# Nanobody mutations against a Sel1 repeat from Budvicia aquatica

The target was a Sel1 repeat from Budvicia aquatica, possibly one domain of a larger protein. Its site was mostly helical, combining aliphatic and aromatic side chains with several polar and charged ones.

Target sequence: MNNPDINLSTILSDVFKKTSKKAEQGNADEQFHLGIMYVMGHGTDRDFTKARLWFEKAANQDNSLAKTAVAYLDKINPVA

Starting nanobody (VHH): EVQLVESGGGLVQPGGSLRLSCAASGRPFYLLLGGWYRQAPGKGRELVAGIDYRYGTTGYADSVKGRFTISRDNAKNTLYLQMNSLRPEDTAVYYCAFETLHLNPNGFTPTIYWGQGTLVTVSS

Predicted starting complex, target first:
Amino acid sequence: MNNPDINLSTILSDVFKKTSKKAEQGNADEQFHLGIMYVMGHGTDRDFTKARLWFEKAANQDNSLAKTAVAYLDKINPVA
Amino acid sequence: EVQLVESGGGLVQPGGSLRLSCAASGRPFYLLLGGWYRQAPGKGRELVAGIDYRYGTTGYADSVKGRFTISRDNAKNTLYLQMNSLRPEDTAVYYCAFETLHLNPNGFTPTIYWGQGTLVTVSS
Repeated sequence: MNNPDINLSTILSDVFKKTSKKAEQGNADEQFHLGIMYVMGHGTDRDFTKARLWFEKAANQDNSLAKTAVAYLDKINPVA
Repeated sequence: EVQLVESGGGLVQPGGSLRLSCAASGRPFYLLLGGWYRQAPGKGRELVAGIDYRYGTTGYADSVKGRFTISRDNAKNTLYLQMNSLRPEDTAVYYCAFETLHLNPNGFTPTIYWGQGTLVTVSS
């Protein structure tokens, strides 16, 4: 539980749907952002396994921030 | 470094309008959400309106729906709040906020940047 902002949950759900669609279509920046949304629990339950998968897809397309993001997940959830 | 500059507050009669602006300098690396909050005397800070940076999806507190409109200008990193049909209960200090994410060698750091606040007084 992290958010007194009831109206923001509706915003985040819509953003998650849009981000997911573009990430599935192969957009590297959207793949990175989808990973961020899984880390933060924005529009979805927090899921570090899915976050890593999407960061890795973006990193494979040379998104340098996604490479950094994978390293972050290794520090807080090295098995995932 | 991110700095927020708020403007547009002041004294207005009931039924009047004001437009608040919040300009961010030093452009944060990942703007996630923008928002306007307010704090009336003796009350806690409450979210009034929010907008996501990437797609522009908006949300409002029930008390301001239909009267307030949040918007953004991505080219200028500026957040706006158009306030119409103002009521005495809208009197408060209004704060803009940007939720950002900073990446660094040790991971992610979520950071919320706050403006200093601008007073809106609806005269009564």

All structures and outcomes were computed rather than measured, so every effect on binding is a prediction. Numbering runs sequentially along each chain and follows no antibody scheme.

At the start, the binder's CDR2 lay against target Val15, Lys18, Glu30 and His33, while CDR3 covered a patch including target Ile36, Met40 and Tyr72. CDR1 reached target Leu12 and Phe32. In each round, a script mutated the incumbent, the best binder design so far.

## Round 1: p.Tyr55Leu and p.Gly107Asp

With p.Tyr55Leu in CDR2 and p.Gly107Asp in CDR3, predicted binding was about the same. Leucine kept the tyrosine's packing against target Val15 and Lys18 but lacked its hydrogen bond to Glu30. Binder Gly107 had grazed target Tyr72, and aspartate found no lasting partner. The starting design remained the incumbent.

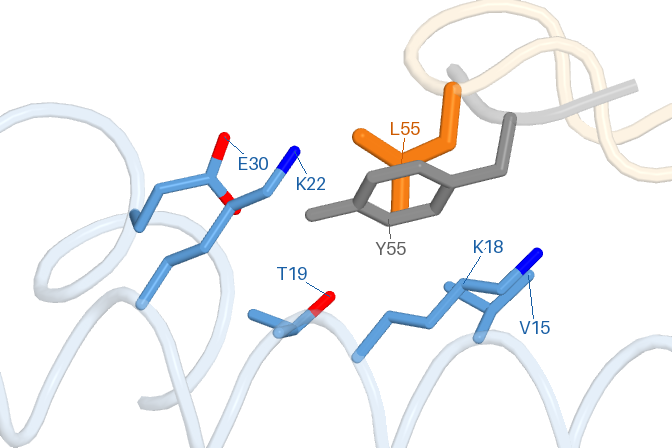
Binder p.Tyr55Leu, with the old side chain gray, the new one orange, and target Val15, Lys18, Thr19, Lys22 and Glu30 blue. Dashes in these pictures mark polar contacts in a single prediction; the discussion ignores those that don't recur across predictions.

## Round 2: p.Gly107Trp

The CDR3 mutation p.Gly107Trp ranked about level with the incumbent and was dropped. Where glycine had only brushed target Tyr72, tryptophan spread across target Phe32, Leu65, Thr68, Ala69 and Tyr72. Binder Leu103 lost target Leu65, so the large ring may partly have replaced existing packing.

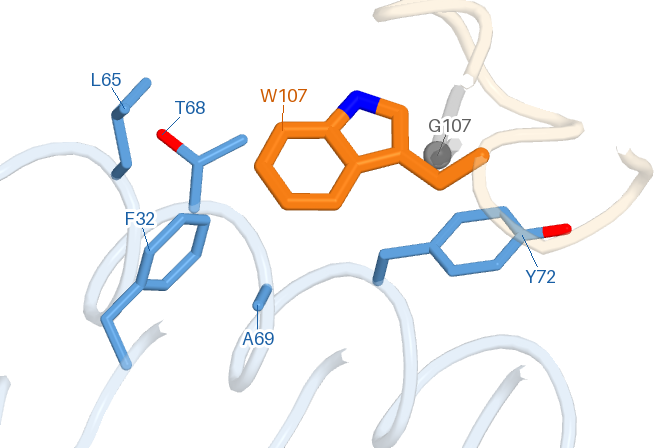
Binder p.Gly107Trp with target Phe32, Leu65, Thr68, Ala69 and Tyr72.

## Round 3: p.Glu99Gln

Removing a CDR3 charge with p.Glu99Gln left predicted binding essentially unchanged. Glutamate had skimmed target Met40 and His42, and glutamine skimmed Leu8 and His42. Such marginal contact probably gave the charge little influence, and binder Glu99 stayed.

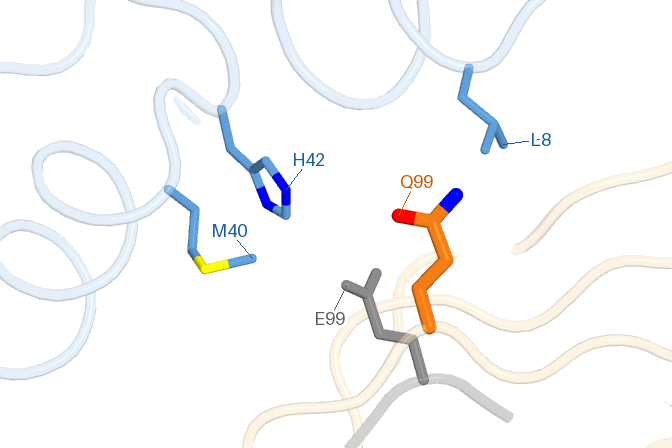
Binder p.Glu99Gln with target Leu8, Met40 and His42.

## Round 4: p.Asp52Tyr and p.Arg54Phe

The design carrying p.Asp52Tyr and p.Arg54Phe in CDR2 was predicted to bind better and became the incumbent. Binder Asp52 had rested against target Val15; tyrosine added Leu12 and His33, with a hydrogen bond to the latter. At binder position 54, arginine's salt bridge to target Glu30 and hydrogen bond to His33 gave way to phenylalanine packing against Asp29, Glu30 and His33.

The pose shifted, bringing binder Phe29 onto target Phe32 and Thr68. Aromatic packing may have suited this area better than a salt bridge that competes with water, but neither mutation was tested alone.

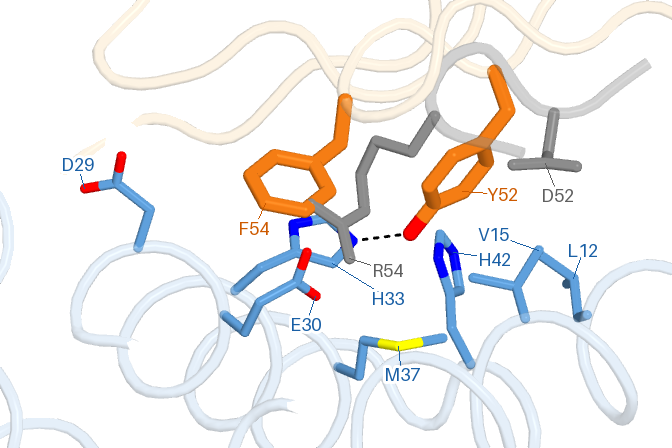
Binder p.Asp52Tyr and p.Arg54Phe with target residues including Leu12, Val15, Asp29, Glu30 and His33.

## Round 5: p.Tyr52Glu

After p.Tyr52Glu in CDR2, predicted binding was stronger, and binder Glu52 was carried forward with Phe54. Glutamate kept only target Val15, giving up the tyrosine's contacts with Leu12 and His33. The pose moved again: binder Leu47 and Thr57 regained target Leu8 and Ile11, respectively, and binder Leu33 met target His42. Removing the bulky ring may have let the surrounding surface settle, since the local contacts alone did not explain the gain.

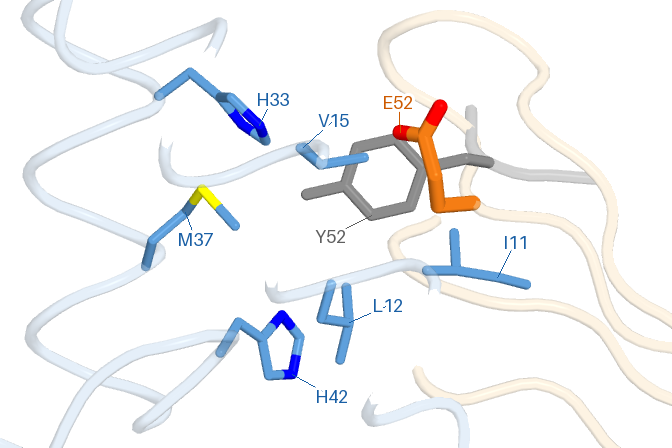
Binder p.Tyr52Glu with target residues including Ile11, Leu12, Val15 and His33.

## Round 6: p.Gly50Ser and p.Tyr55Thr

Together, p.Gly50Ser and p.Tyr55Thr in CDR2 made little difference to the ranking and were not kept. Serine lightly touched target Ile6, Leu8 and Ile11, where glycine had no stable contact. Threonine only grazed target Val15 and Thr19, losing the tyrosine's packing and its hydrogen bonds to Thr19 and Glu30. A new hydrogen bond from binder Glu52 to target His33 may have compensated.

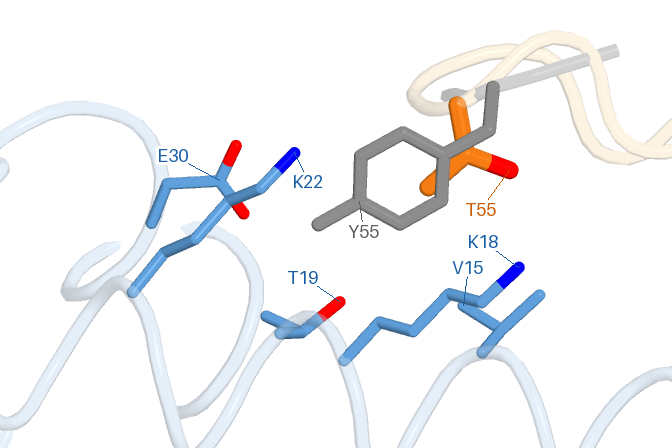
Binder p.Tyr55Thr with target Val15, Lys18, Thr19, Lys22 and Glu30.

## Round 7: p.Leu33Gly

The CDR1 variant p.Leu33Gly was predicted to bind about as well as the incumbent, which stayed. Deleting the side chain removed its packing against target His42, suggesting that this contact contributed little.

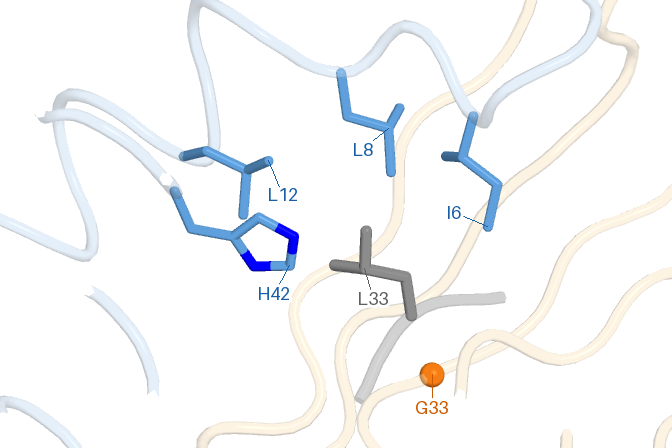
Binder p.Leu33Gly with target Ile6, Leu8, Leu12 and His42.

## Round 8: p.Tyr30Lys

Predicted binding held steady with p.Tyr30Lys in CDR1. Tyrosine had lain against target Phe32, whereas lysine lay against Leu65. Its long aliphatic stem plausibly traded one hydrophobic contact for another. Binder Tyr30 was retained.

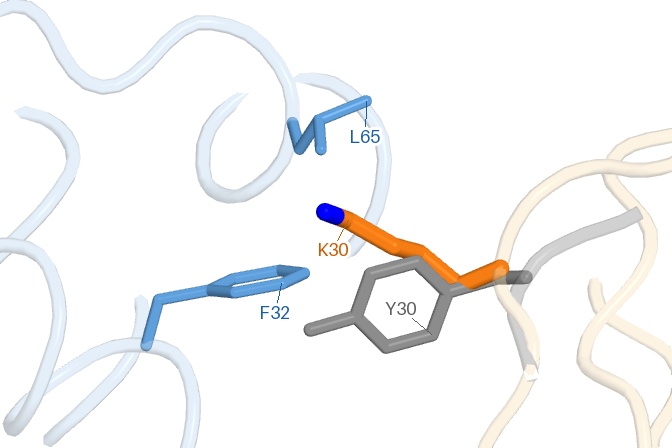
Binder p.Tyr30Lys with target Phe32 and Leu65.

## Round 9: p.Leu33Lys and p.Ile51Pro

Combining p.Leu33Lys in CDR1 with p.Ile51Pro in CDR2 made predicted binding far weaker, and both were discarded. Lysine lost the leucine's contact with target His42, while binder position 51 had no persistent contact before or after. The pose shifted, separating binder Leu32 from target His42 and binder Glu52 from target Val15.

Glycine had been tolerated at binder position 33, so losing leucine was an unlikely explanation. Proline may have distorted the backbone leading into CDR2, or the new charge may have been poorly accommodated.

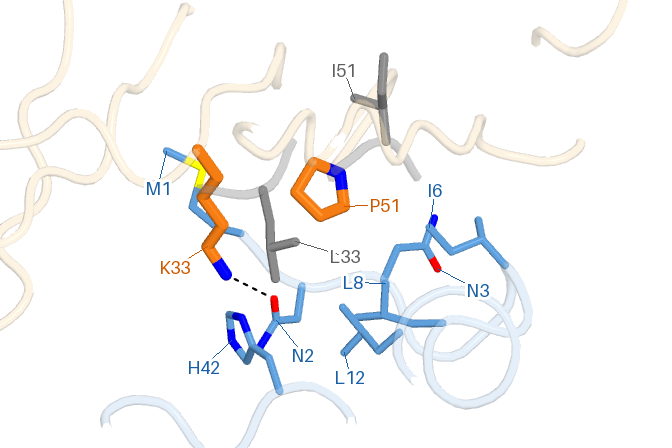
Binder p.Leu33Lys and p.Ile51Pro with target residues including Ile6, Leu8, Leu12 and His42.

## Round 10: p.Tyr55Asn and p.Asn104His

The pairing of p.Tyr55Asn in CDR2 and p.Asn104His in CDR3 ranked alongside the incumbent without replacing it. Asparagine kept target Val15 but lost the tyrosine's contacts with Lys18, Thr19 and Glu30, while binder Glu52 again gained a hydrogen bond to target His33. Binder position 104 kept its backbone hydrogen bond to target Tyr72, an interaction that need not depend on the side chain.

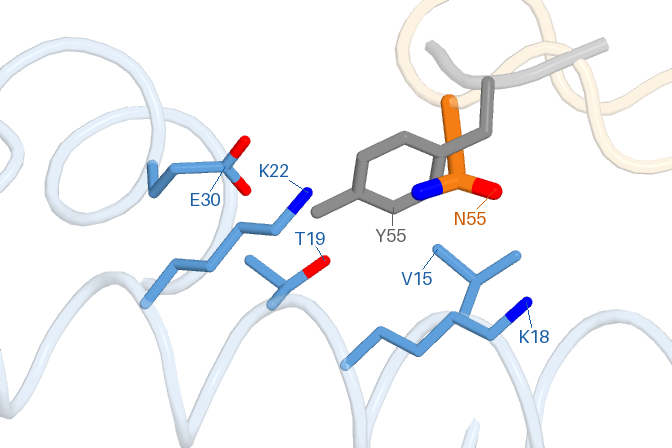
Binder p.Tyr55Asn with target Val15, Lys18, Thr19, Lys22 and Glu30.

## Round 11: p.Gly34Asp and p.Pro110Ser

With p.Gly34Asp in CDR1 and p.Pro110Ser in CDR3, the design was predicted to bind worse and was set aside. Neither residue at binder position 34 held a target contact, and serine touched target Met40 as proline had. Binder Phe108, however, lost target Phe55 and Ala69. The cost appeared indirect, perhaps from an awkwardly placed charge or a more flexible loop.

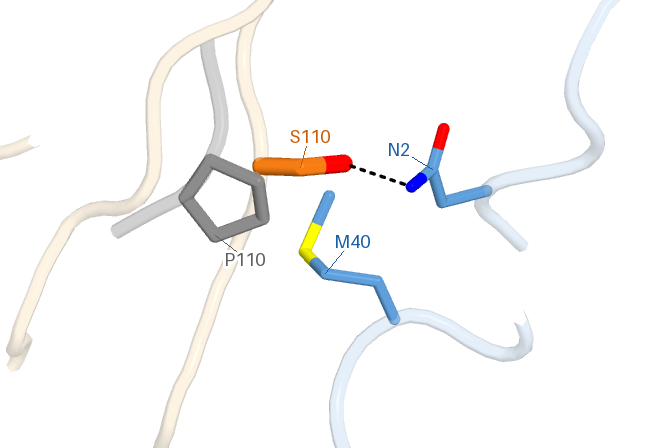
Binder p.Pro110Ser with target Asn2 and Met40.

## Round 12: p.Gly50Leu and p.Gly107Val

Introducing p.Gly50Leu in CDR2 and p.Gly107Val in CDR3 left the ranking much as it was, so both glycines stayed. Leucine added packing against target Ile6, while valine, like glycine, merely brushed Tyr72. Binder Asp62 gained contact with target Asp5, but binder Leu33 and Glu99 lost interactions with target His42, possibly cancelling any benefit.

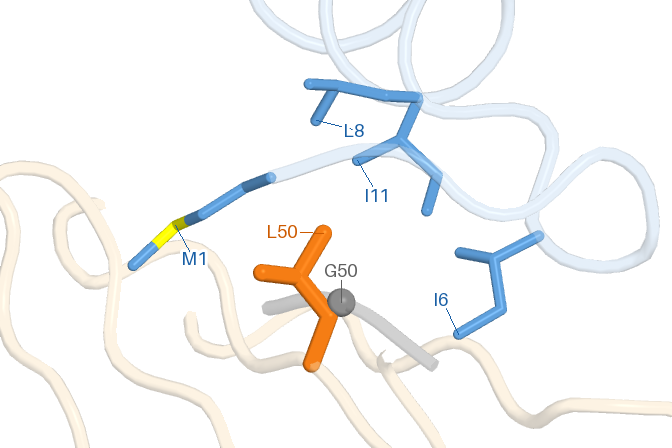
Binder p.Gly50Leu with target Met1, Ile6, Leu8 and Ile11.

## Round 13: p.Gly34Ala and p.Asn104Thr

The design with p.Gly34Ala in CDR1 and p.Asn104Thr in CDR3 ranked higher and became the incumbent. Alanine, like glycine, had no stable target contact, and threonine preserved the backbone hydrogen bond to target Tyr72. Elsewhere, binder Phe108 gained a backbone hydrogen bond to that tyrosine, and binder Phe29 reached target Thr68.

Both gains had also appeared in round 7 without benefit, so the contacts did not explain the result. Alanine and beta-branched threonine restrict the backbone more than the residues they replaced, and either might have steadied the binder.

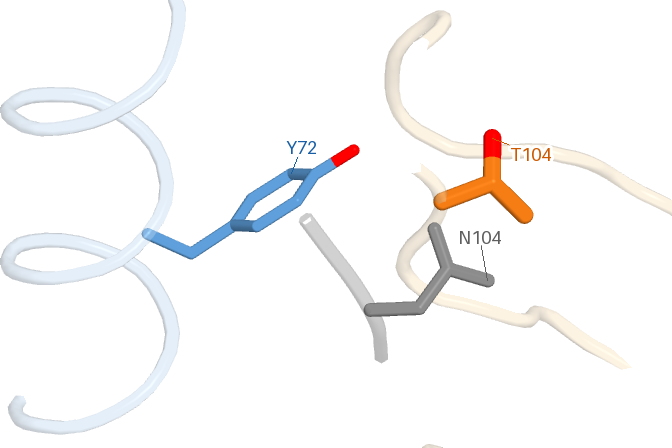
Binder p.Asn104Thr with target Tyr72, the old binder superimposed on the new pose.

## Round 14: p.Gly107Ala and p.Thr109Ile

Predicted binding was weaker with p.Gly107Ala and p.Thr109Ile in CDR3, and neither was kept. Binder Gly107 had by now formed a backbone hydrogen bond to target Tyr72, which alanine only grazed. Binder position 109 had no lasting contact in either form. Binder Leu103 took over target Phe32, Leu65 and Thr68 from binder Phe29.

Larger residues had been tolerated at binder position 107 earlier, which argued against simple crowding. Glycine may have mattered more in this incumbent, or isoleucine may have altered the loop.

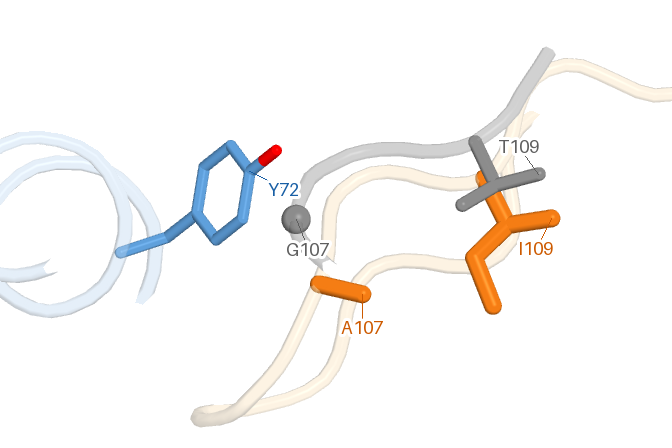
Binder p.Gly107Ala and p.Thr109Ile with target Tyr72, the old binder superimposed on the new pose.

## Round 15: p.Phe54Gln and p.Phe108Ile

The combination of p.Phe54Gln in CDR2 and p.Phe108Ile in CDR3 ranked lower and was rejected. Glutamine hydrogen-bonded to target Glu30 and His33 but lost the ring's packing against Asp29 and Glu30. Binder Phe108 had contacted target Val39, Phe55, Tyr72 and Leu73; the smaller isoleucine reached only Ala69 and Tyr72, without the backbone hydrogen bond. The new polar bonds apparently did not repay the lost aromatic packing.

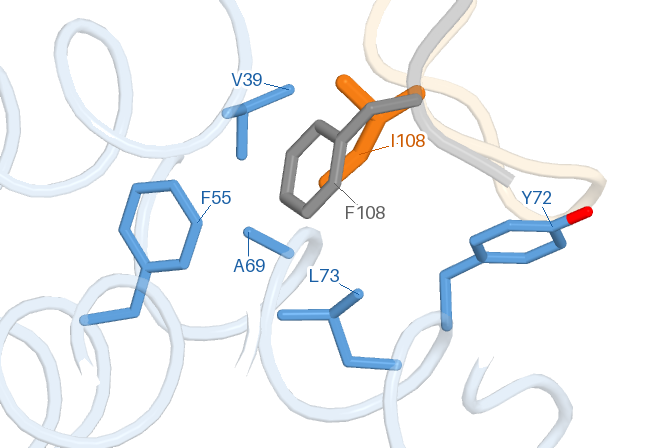
Binder p.Phe108Ile with target Val39, Phe55, Ala69, Tyr72 and Leu73, the old binder superimposed on the new pose.

## Round 16: p.Phe108Ile and p.Pro110Ser

When p.Phe108Ile came with p.Pro110Ser in CDR3, predicted binding was comparable to that of the incumbent, which stayed. Isoleucine lost target Phe55 and Leu73 but packed against Val39, Ala69 and Tyr72, and serine kept proline's contact with target Met40. This tolerance pointed toward p.Phe54Gln as the liability in round 15 and p.Gly34Asp in round 11, although neither had been isolated.

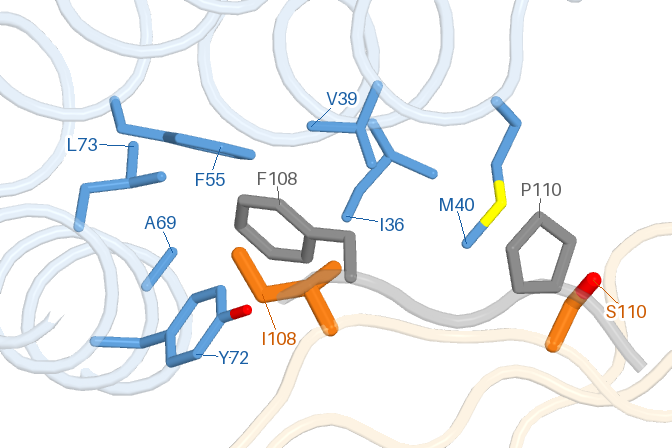
Binder p.Phe108Ile and p.Pro110Ser with target residues including Val39, Met40, Phe55, Ala69 and Tyr72.

## The resulting design

The best design overall came from round 13 and differed from the start by p.Gly34Ala, p.Asp52Glu, p.Arg54Phe and p.Asn104Thr. It ranked far higher than the starting nanobody, and its interface was predicted with confidence.

Final sequence: EVQLVESGGGLVQPGGSLRLSCAASGRPFYLLLAGWYRQAPGKGRELVAGIEYFYGTTGYADSVKGRFTISRDNAKNTLYLQMNSLRPEDTAVYYCAFETLHLTPNGFTPTIYWGQGTLVTVSS

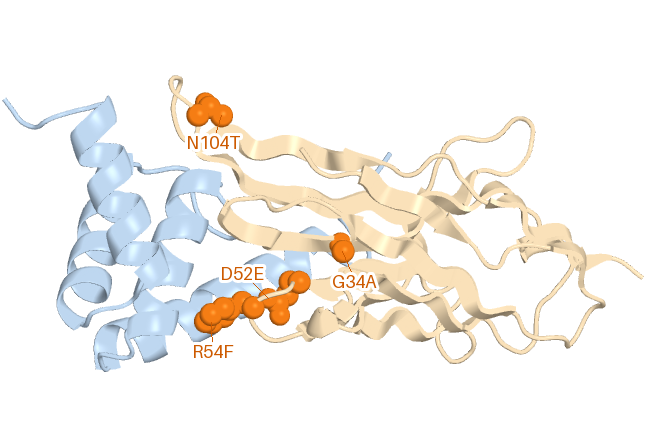
The whole final complex, with the target pale blue, the binder pale orange and side chains that differ from the start as orange spheres.

## What the predictions favored

In CDR2, the predictions favored an aromatic ring at binder position 54, against target Asp29, Glu30 and His33, and glutamate over tyrosine at binder position 52, beside target Val15. Binder position 55 accepted leucine, threonine or asparagine in paired mutations.

Much of the remaining interface was hydrophobic. Binder Phe29, Tyr30 and Leu32 covered the surface around target Phe32, Ile36 and Leu65, although lysine could replace the tyrosine. Binder position 108 suited a large nonpolar side chain, phenylalanine or apparently isoleucine, near target Val39 and Tyr72. That tyrosine also formed backbone hydrogen bonds with binder Thr104, Gly107 and Phe108. Binder Ala34 and Thr104 were favored as a pair.

The combinations to avoid were binder Lys33 with Pro51 above all, then Asp34 with Ser110, Ala107 with Ile109, and Gln54 with Ile108. Extra bulk at binder positions 50 and 107 brought no predicted gain, even where it added contacts.